# Shaping an antibody against the OCT domain of Obg

A loop histidine, just ahead of a helix, marks the site that this antibody Fv faces on the OCT domain of the GTPase Obg from Lactobacillus johnsonii. Every structure and outcome here is computed, and none is measured.

Target sequence: YKKPEDEGFKVERTGEHSFVVTGNKLERLVQRTNLDHTDGIMLLARKLKRLGVDEALRENGAVTGDDVSIADFTFEFVD

Starting antibody: VH: QVQLQESGPGLVKPSQTLSLTCSFSGFSLTGRNPGIGWIRQPSGKGLEWLAYIYASDNTYYNPSLKSRLTISKDTSKNQVSLKITSVTAADTAVYFCARVMNRGLLYWGQGTLVTVSS VL: DIQMTQSTSSLSASVGDRVTITCRASQRLSNDFAWYQQKPGKAVKLLIYYASILRSGVPSRFSGSGSGTDYTLTISSLQQEDFATYFCQQTYDYPLTFGQGTKLEIK

In silico complex, binder last:
Amino acid sequence: YKKPEDEGFKVERTGEHSFVVTGNKLERLVQRTNLDHTDGIMLLARKLKRLGVDEALRENGAVTGDDVSIADFTFEFVD
Amino acid sequence: QVQLQESGPGLVKPSQTLSLTCSFSGFSLTGRNPGIGWIRQPSGKGLEWLAYIYASDNTYYNPSLKSRLTISKDTSKNQVSLKITSVTAADTAVYFCARVMNRGLLYWGQGTLVTVSS
Amino acid sequence: DIQMTQSTSSLSASVGDRVTITCRASQRLSNDFAWYQQKPGKAVKLLIYYASILRSGVPSRFSGSGSGTDYTLTISSLQQEDFATYFCQQTYDYPLTFGQGTKLEIK
């Protein structure tokens, strides 16, 4: 069973303090969002939380200060 | 965890080139928005932004010093360097490197004092 | 270039006081704005980013507020360890610029 193409995401640890999140919908969201300024970054953060990305990172062992990358964008995980 | 350490010459004579190195650990310079920045603080004065270099190789310089500054990175060594040419007494300061994420300065080194003295 | 003005260079207060430090930008910033704390002999510490977001590990007595051109750092009940110099920074546009700093001193 596979979720509809635009619904799912995967969390993978890529180092001691780093993770990558992949998924077609999430990667397009990052690419479409203006991340040069606070408004776009905050909008992305709210959407990621709503989609359950924060909880999935926590379940995969992310702690505050770890790097998380989606597409070419990186942010610091805050629990 | 995340650590940054500046190293520099301590004392430099006027007209020489100041070379600074930031050695960092606990993160990687990959993607678009992570970077390393240099900030300085003359004694008893405020903070002055000098330059950023991002993982993407985009570089940004303070235009007040732009022709004298060169920032570069060596990702194989986890190092970023800053050079300032033709130094004067006005370049005497504590120099900090810091981890940049989207223009914010998340983690700072302890700083290194550079004195320019004739 | 965006000028950042901290109109008060030095502020005296006692432990337990509520302290407010202000910073004004020469143009609107869309909350691309941060507060830093500097103590002698210690690394500079990011306190507040995106104007109002408290960095993890920073005590809850610190808060940031403001928008547009006017921004405020508040310490709700001053502690001994809070005596330091506080800098604002705009992150809206290059060249990135800091306020001149506000030194918070014991009264």

Numbering is sequential along each chain and follows no antibody scheme. Antibody residues are marked heavy or light.

In the starting model, light Asp32 and Tyr92 meet that histidine, target His37, while light Tyr50 lies against the helix. The heavy loops reach target Asp72, Phe73 and Thr74, and heavy Arg99 and light Arg55 form salt bridges with target Asp67 and Glu76, respectively. Each candidate is compared with the reference, the best design up to that point.

## CDR-H3 and CDR-L2

Problem: Does heavy Asn102Ile help or hurt?

Solution: It is predicted to hurt badly. This CDR-H3 asparagine hydrogen-bonds to the backbone of target Leu35 and rests against target Ile41 and Phe73. With isoleucine, the model finds no reliable binding arrangement, so new contacts cannot be described. A hydrocarbon side chain cannot supply the hydrogen bond, which may contribute. The starting design remains the reference.

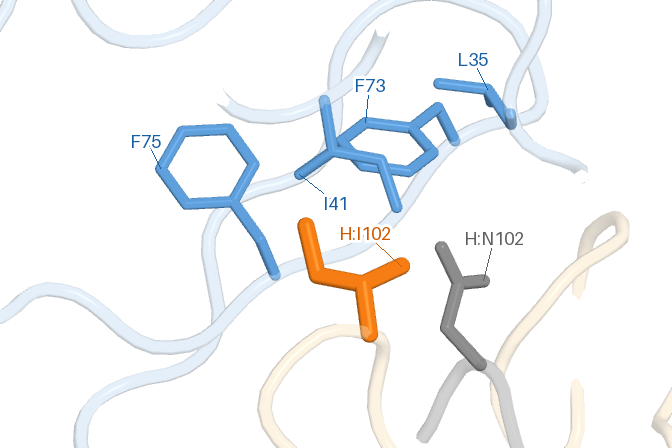
Heavy Asn102Ile, with the old side chain in gray, the new one in orange, and target Leu35, Ile41, Phe73 and Phe75 in blue. Each close-up shows one of several predicted models, with close polar atoms joined by dashes; the discussion ignores those that don't recur across predictions.

Problem: Suppose light Arg55Lys is introduced. What happens to binding?

Solution: Predicted binding increases greatly. Lysine keeps this CDR-L2 position's salt bridge to target Glu76 and also nestles against that residue. Light Tyr49 gains a hydrogen bond to Glu76 as heavy Tyr107 loses one, light Ser56 reaches target Thr64, and heavy Pro34 slips from target Thr74. The smaller charged group may let its neighbors settle more favorably. This candidate becomes the reference.

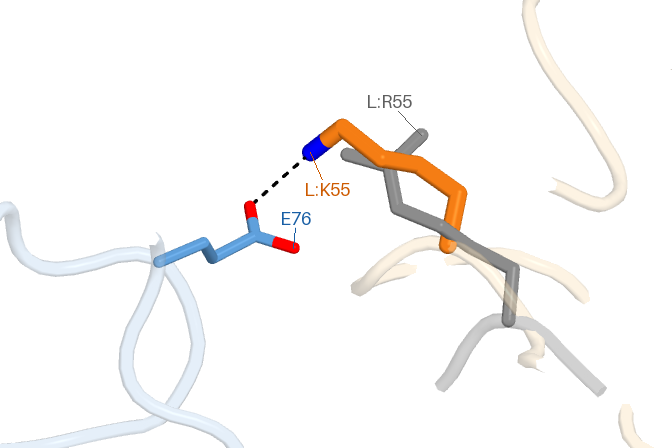
Light Arg55Lys beside target Glu76.

Problem: Is heavy Asn102His likely to hurt the interaction?

Solution: No, the modelled interaction stays about the same. In the reference, asparagine bonds to the backbone of target Leu35 and touches Phe73. Histidine bonds to the backbone of target Thr74 instead and touches Ile41, Phe73 and Phe75, while heavy Pro34 regains its contact with Thr74. One polar side chain seems able to stand in for another. The reference is unchanged.

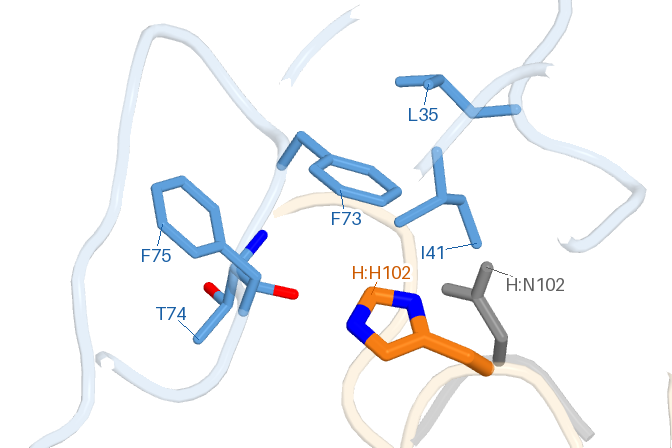
Heavy Asn102His among target Leu35, Ile41, Phe73, Thr74 and Phe75.

## Across the heavy loops

Problem: Does the heavy Leu106Arg variant lose affinity for the target?

Solution: No, it is predicted to gain affinity. Neither residue at this CDR-H3 position holds a consistent target contact in this comparison, and light Tyr49 loses its hydrogen bond to target Glu76, so the contacts do not explain the gain. Added positive charge may suit a site rich in acidic residues. The mutation is carried forward.

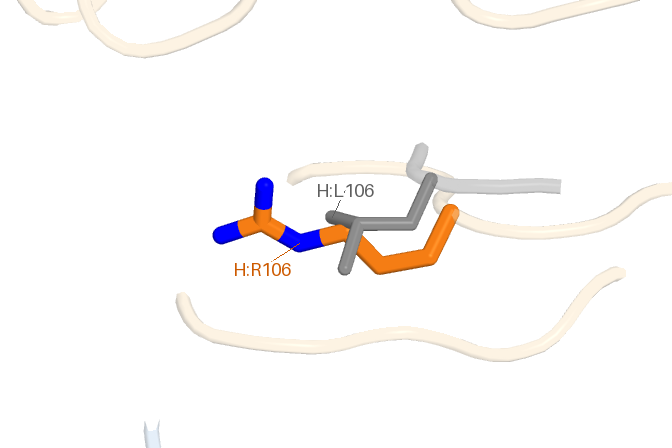
Heavy Leu106Arg, with no target residue near enough to draw.

Problem: Does heavy Pro34Val weaken or strengthen binding?

Solution: It strengthens predicted binding. The CDR-H1 proline only grazes target Thr74, whereas valine sits against it. The backbone of heavy Thr30 gains a hydrogen bond to Thr74, and heavy Arg103 gains one to the backbone of target Asp36, although heavy Met101 leaves Thr74. Valine's branched side chain can fit against a threonine methyl, and removing the proline ring may let the loop adjust. Valine joins the reference.

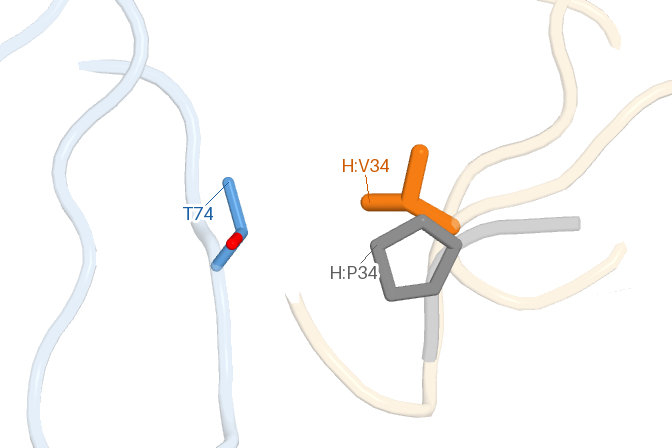
Heavy Pro34Val next to target Thr74.

Problem: Does heavy Tyr107Trp leave the antibody binding better or worse than the reference?

Solution: Neither; computed binding looks about equal. The tyrosine, at the end of CDR-H3, only brushes target Gly65, and tryptophan finds no lasting contact. The larger ring appears to have nothing to engage, and tyrosine stays.

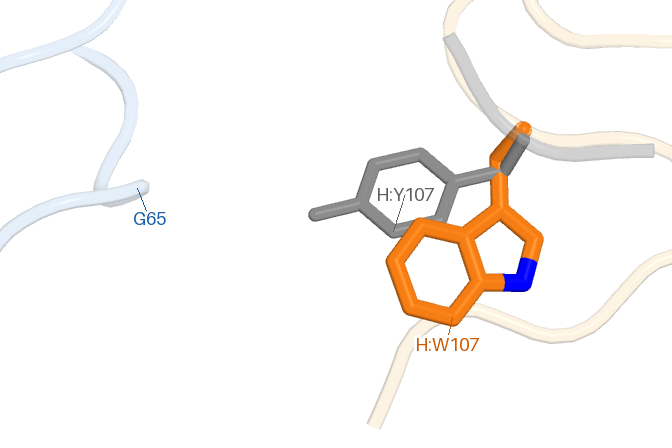
Heavy Tyr107Trp near target Gly65.

Problem: Does heavy Asn102Asp help or hurt?

Solution: It helps, according to the prediction. In the current reference, asparagine leans on target Ile41 without its earlier hydrogen bond. Aspartate keeps that contact, and light Tyr50 gains one with target Met42. The mutation preserves size and polarity while adding a negative charge, but the local contacts do not show why this is favored. Aspartate is carried forward.

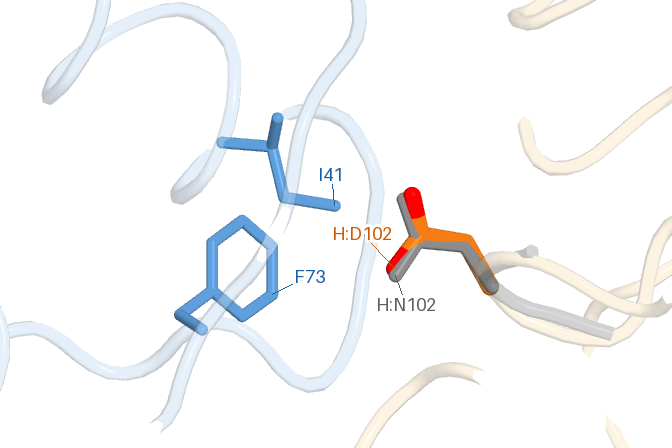
Heavy Asn102Asp with target Ile41 and Phe73.

Problem: If heavy Tyr107Arg is introduced, what happens to binding?

Solution: Predicted binding stays put. Tyrosine now skims target Gly65 and Glu76, and arginine forms no stable contact with the target. A positive side chain near an acidic one does not guarantee a salt bridge. The reference keeps tyrosine.

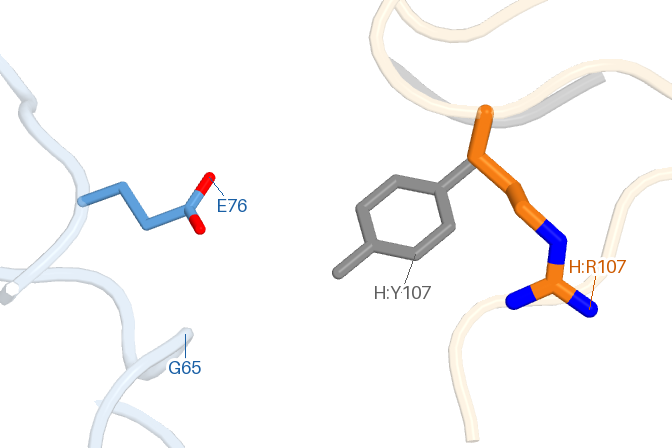
Heavy Tyr107Arg near target Gly65 and Glu76.

Problem: Could you say whether heavy Asp102Ile is likely to hurt the interaction?

Solution: Yes, it is expected to hurt severely. Isoleucine keeps aspartate's contact with target Ile41 and adds Phe73, but heavy Arg103 loses its bond to the backbone of target Asp36, and light Tyr50 parts from target Met42. Asparagine, histidine and aspartate all fare better here, suggesting that the position needs polarity, or cannot accommodate branching close to the backbone, despite its hydrophobic neighbors. Aspartate stays.

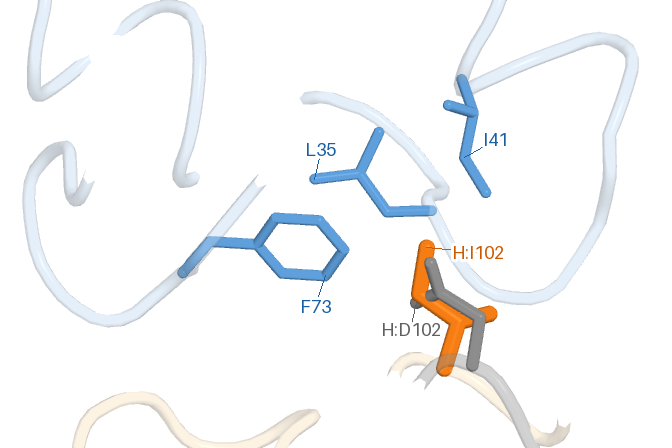
Heavy Asp102Ile among target Leu35, Ile41 and Phe73.

## The light loops around target His37

Problem: Does the light Tyr92Phe variant lose affinity?

Solution: No, predicted affinity is preserved. Both rings lie against target His37 from CDR-L3, which suggests that the aromatic surface makes the contact and the hydroxyl adds little. The reference retains tyrosine.

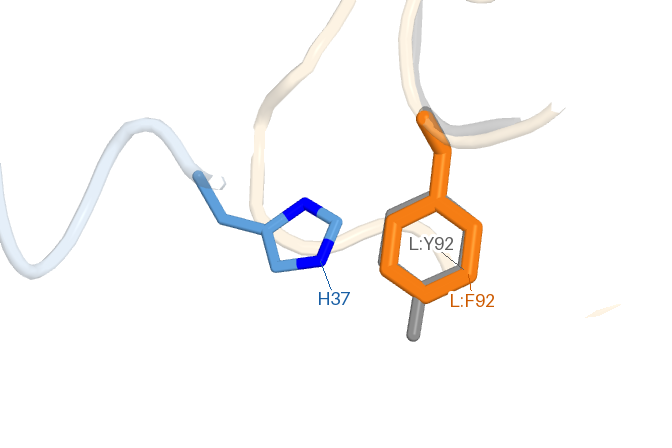
Light Tyr92Phe beside target His37.

Problem: Does light Ser30Gln weaken or strengthen binding?

Solution: Neither; modelled binding is steady. The CDR-L1 serine makes glancing contact with target Thr38 and Asp39, while the longer glutamine rests on target His37. The exchange appears to be an even one, and serine stays.

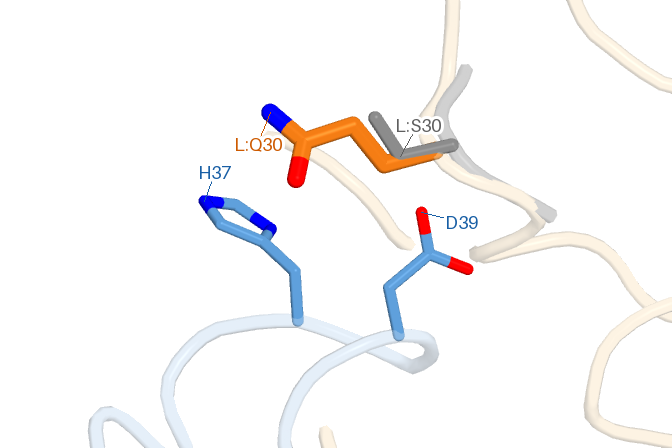
Light Ser30Gln with target His37 and Asp39.

## Along CDR-H1

Problem: Is binding better or worse with heavy Arg32Gln than in the reference?

Solution: Neither; the two are predicted to bind about equally. Glutamine gives up arginine's salt bridge to target Asp72, yet still lies against that residue and keeps the hydrogen bond between their backbones. The charge pair therefore seems dispensable, perhaps because water competes for it. The reference keeps arginine.

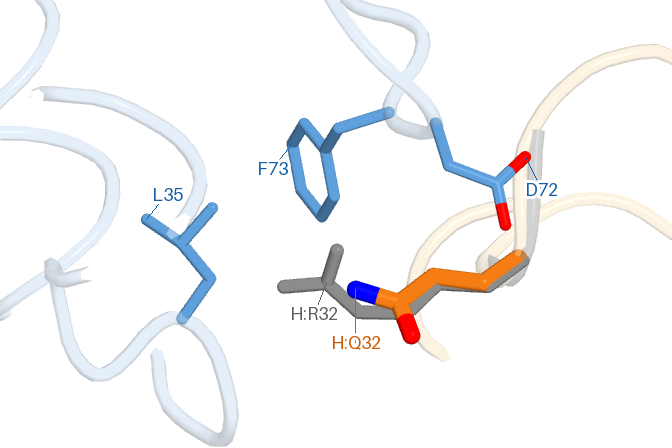
Heavy Arg32Gln with target Leu35, Asp72 and Phe73.

Problem: Does heavy Ile36Leu help or hurt?

Solution: Neither, in the prediction. Neither side chain touches the target consistently, and swapping hydrophobic residues of equal size probably disturbs the loop little. Isoleucine remains.

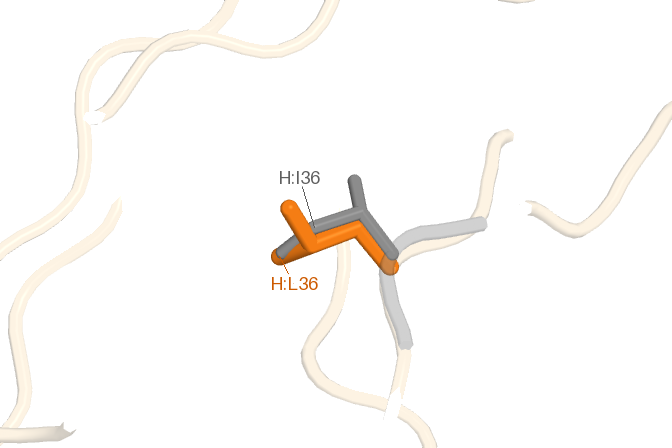
Heavy Ile36Leu, with no target residue close enough to show.

## The light chain against the target helix

Problem: Suppose light Tyr50Met is introduced. What happens to binding?

Solution: Computed binding stays about level. The CDR-L2 tyrosine covers target Thr38, Ile41 and Met42. Methionine keeps Thr38 and Ile41, while light Ile53 takes over Met42. The largely hydrophobic helix face stays covered, which may be why the ring can be spared. The reference keeps tyrosine.

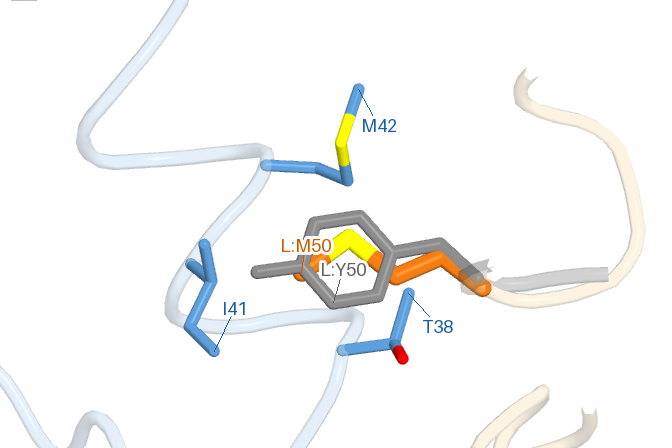
Light Tyr50Met against target Thr38, Ile41 and Met42.

Problem: Is light Ser30Gly likely to hurt the interaction?

Solution: Yes, it is predicted to hurt. Serine's faint contacts with target Thr38 and Asp39 give way to no consistent contact, and light Ser56 loses touch with target Thr64. Since glutamine is tolerated here, the cost may come from having no side chain or from a more flexible loop. The mutation is not kept.

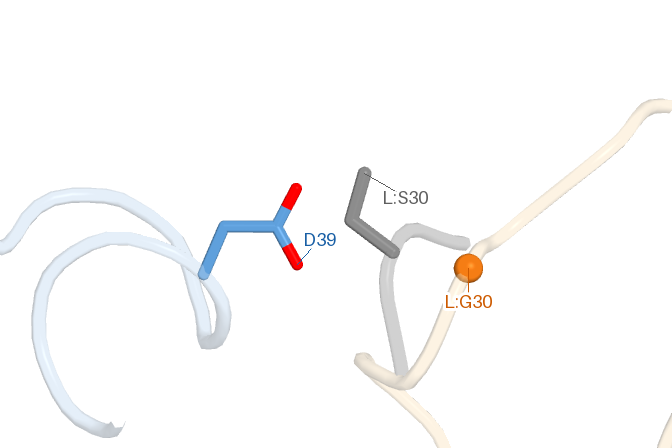
Light Ser30Gly near target Asp39.

## The whole interface

The best design combines light Arg55Lys with heavy Pro34Val/Asn102Asp/Leu106Arg. It is predicted to bind far better than the start, and its interface is modelled with confidence.

Final antibody: VH: QVQLQESGPGLVKPSQTLSLTCSFSGFSLTGRNVGIGWIRQPSGKGLEWLAYIYASDNTYYNPSLKSRLTISKDTSKNQVSLKITSVTAADTAVYFCARVMDRGLRYWGQGTLVTVSS VL: DIQMTQSTSSLSASVGDRVTITCRASQRLSNDFAWYQQKPGKAVKLLIYYASILKSGVPSRFSGSGSGTDYTLTISSLQQEDFATYFCQQTYDYPLTFGQGTKLEIK

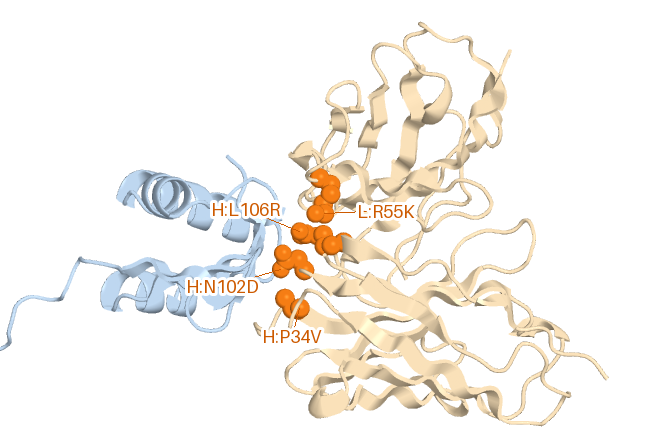
The final complex, with the target in pale blue, the antibody in pale orange, and side chains that differ from the start as orange spheres.

The predictions favor positive side chains facing the target's acidic strand residues. Heavy Arg99 pairs with target Asp67, and light Lys55, much preferred to arginine, pairs with target Glu76. Heavy Arg106 also bridges to Glu76 in the final model, although that contact is not evident when the mutation first appears.

Around target Asp72 to Thr74, they favor hydrogen bonds involving the backbone, made by heavy Thr30, Arg32 and Asn33, and valine over proline at heavy 34. Beside target Ile41, heavy 102 does best with a polar residue, with aspartate leading those tried, while heavy Arg103 bonds to the backbone of target Asp36.

In the light chain, Asn31 and Asp32 supply hydrogen bonds around target His37 and Thr38, though neither is varied. Tyrosine or phenylalanine serves at light 92, and tyrosine or methionine covers the helix from light 50. The mutations tried at heavy 32, 36 and 107 make little predicted difference. The choices the predictions warn against are glycine at light 30 and, above all, isoleucine at heavy 102.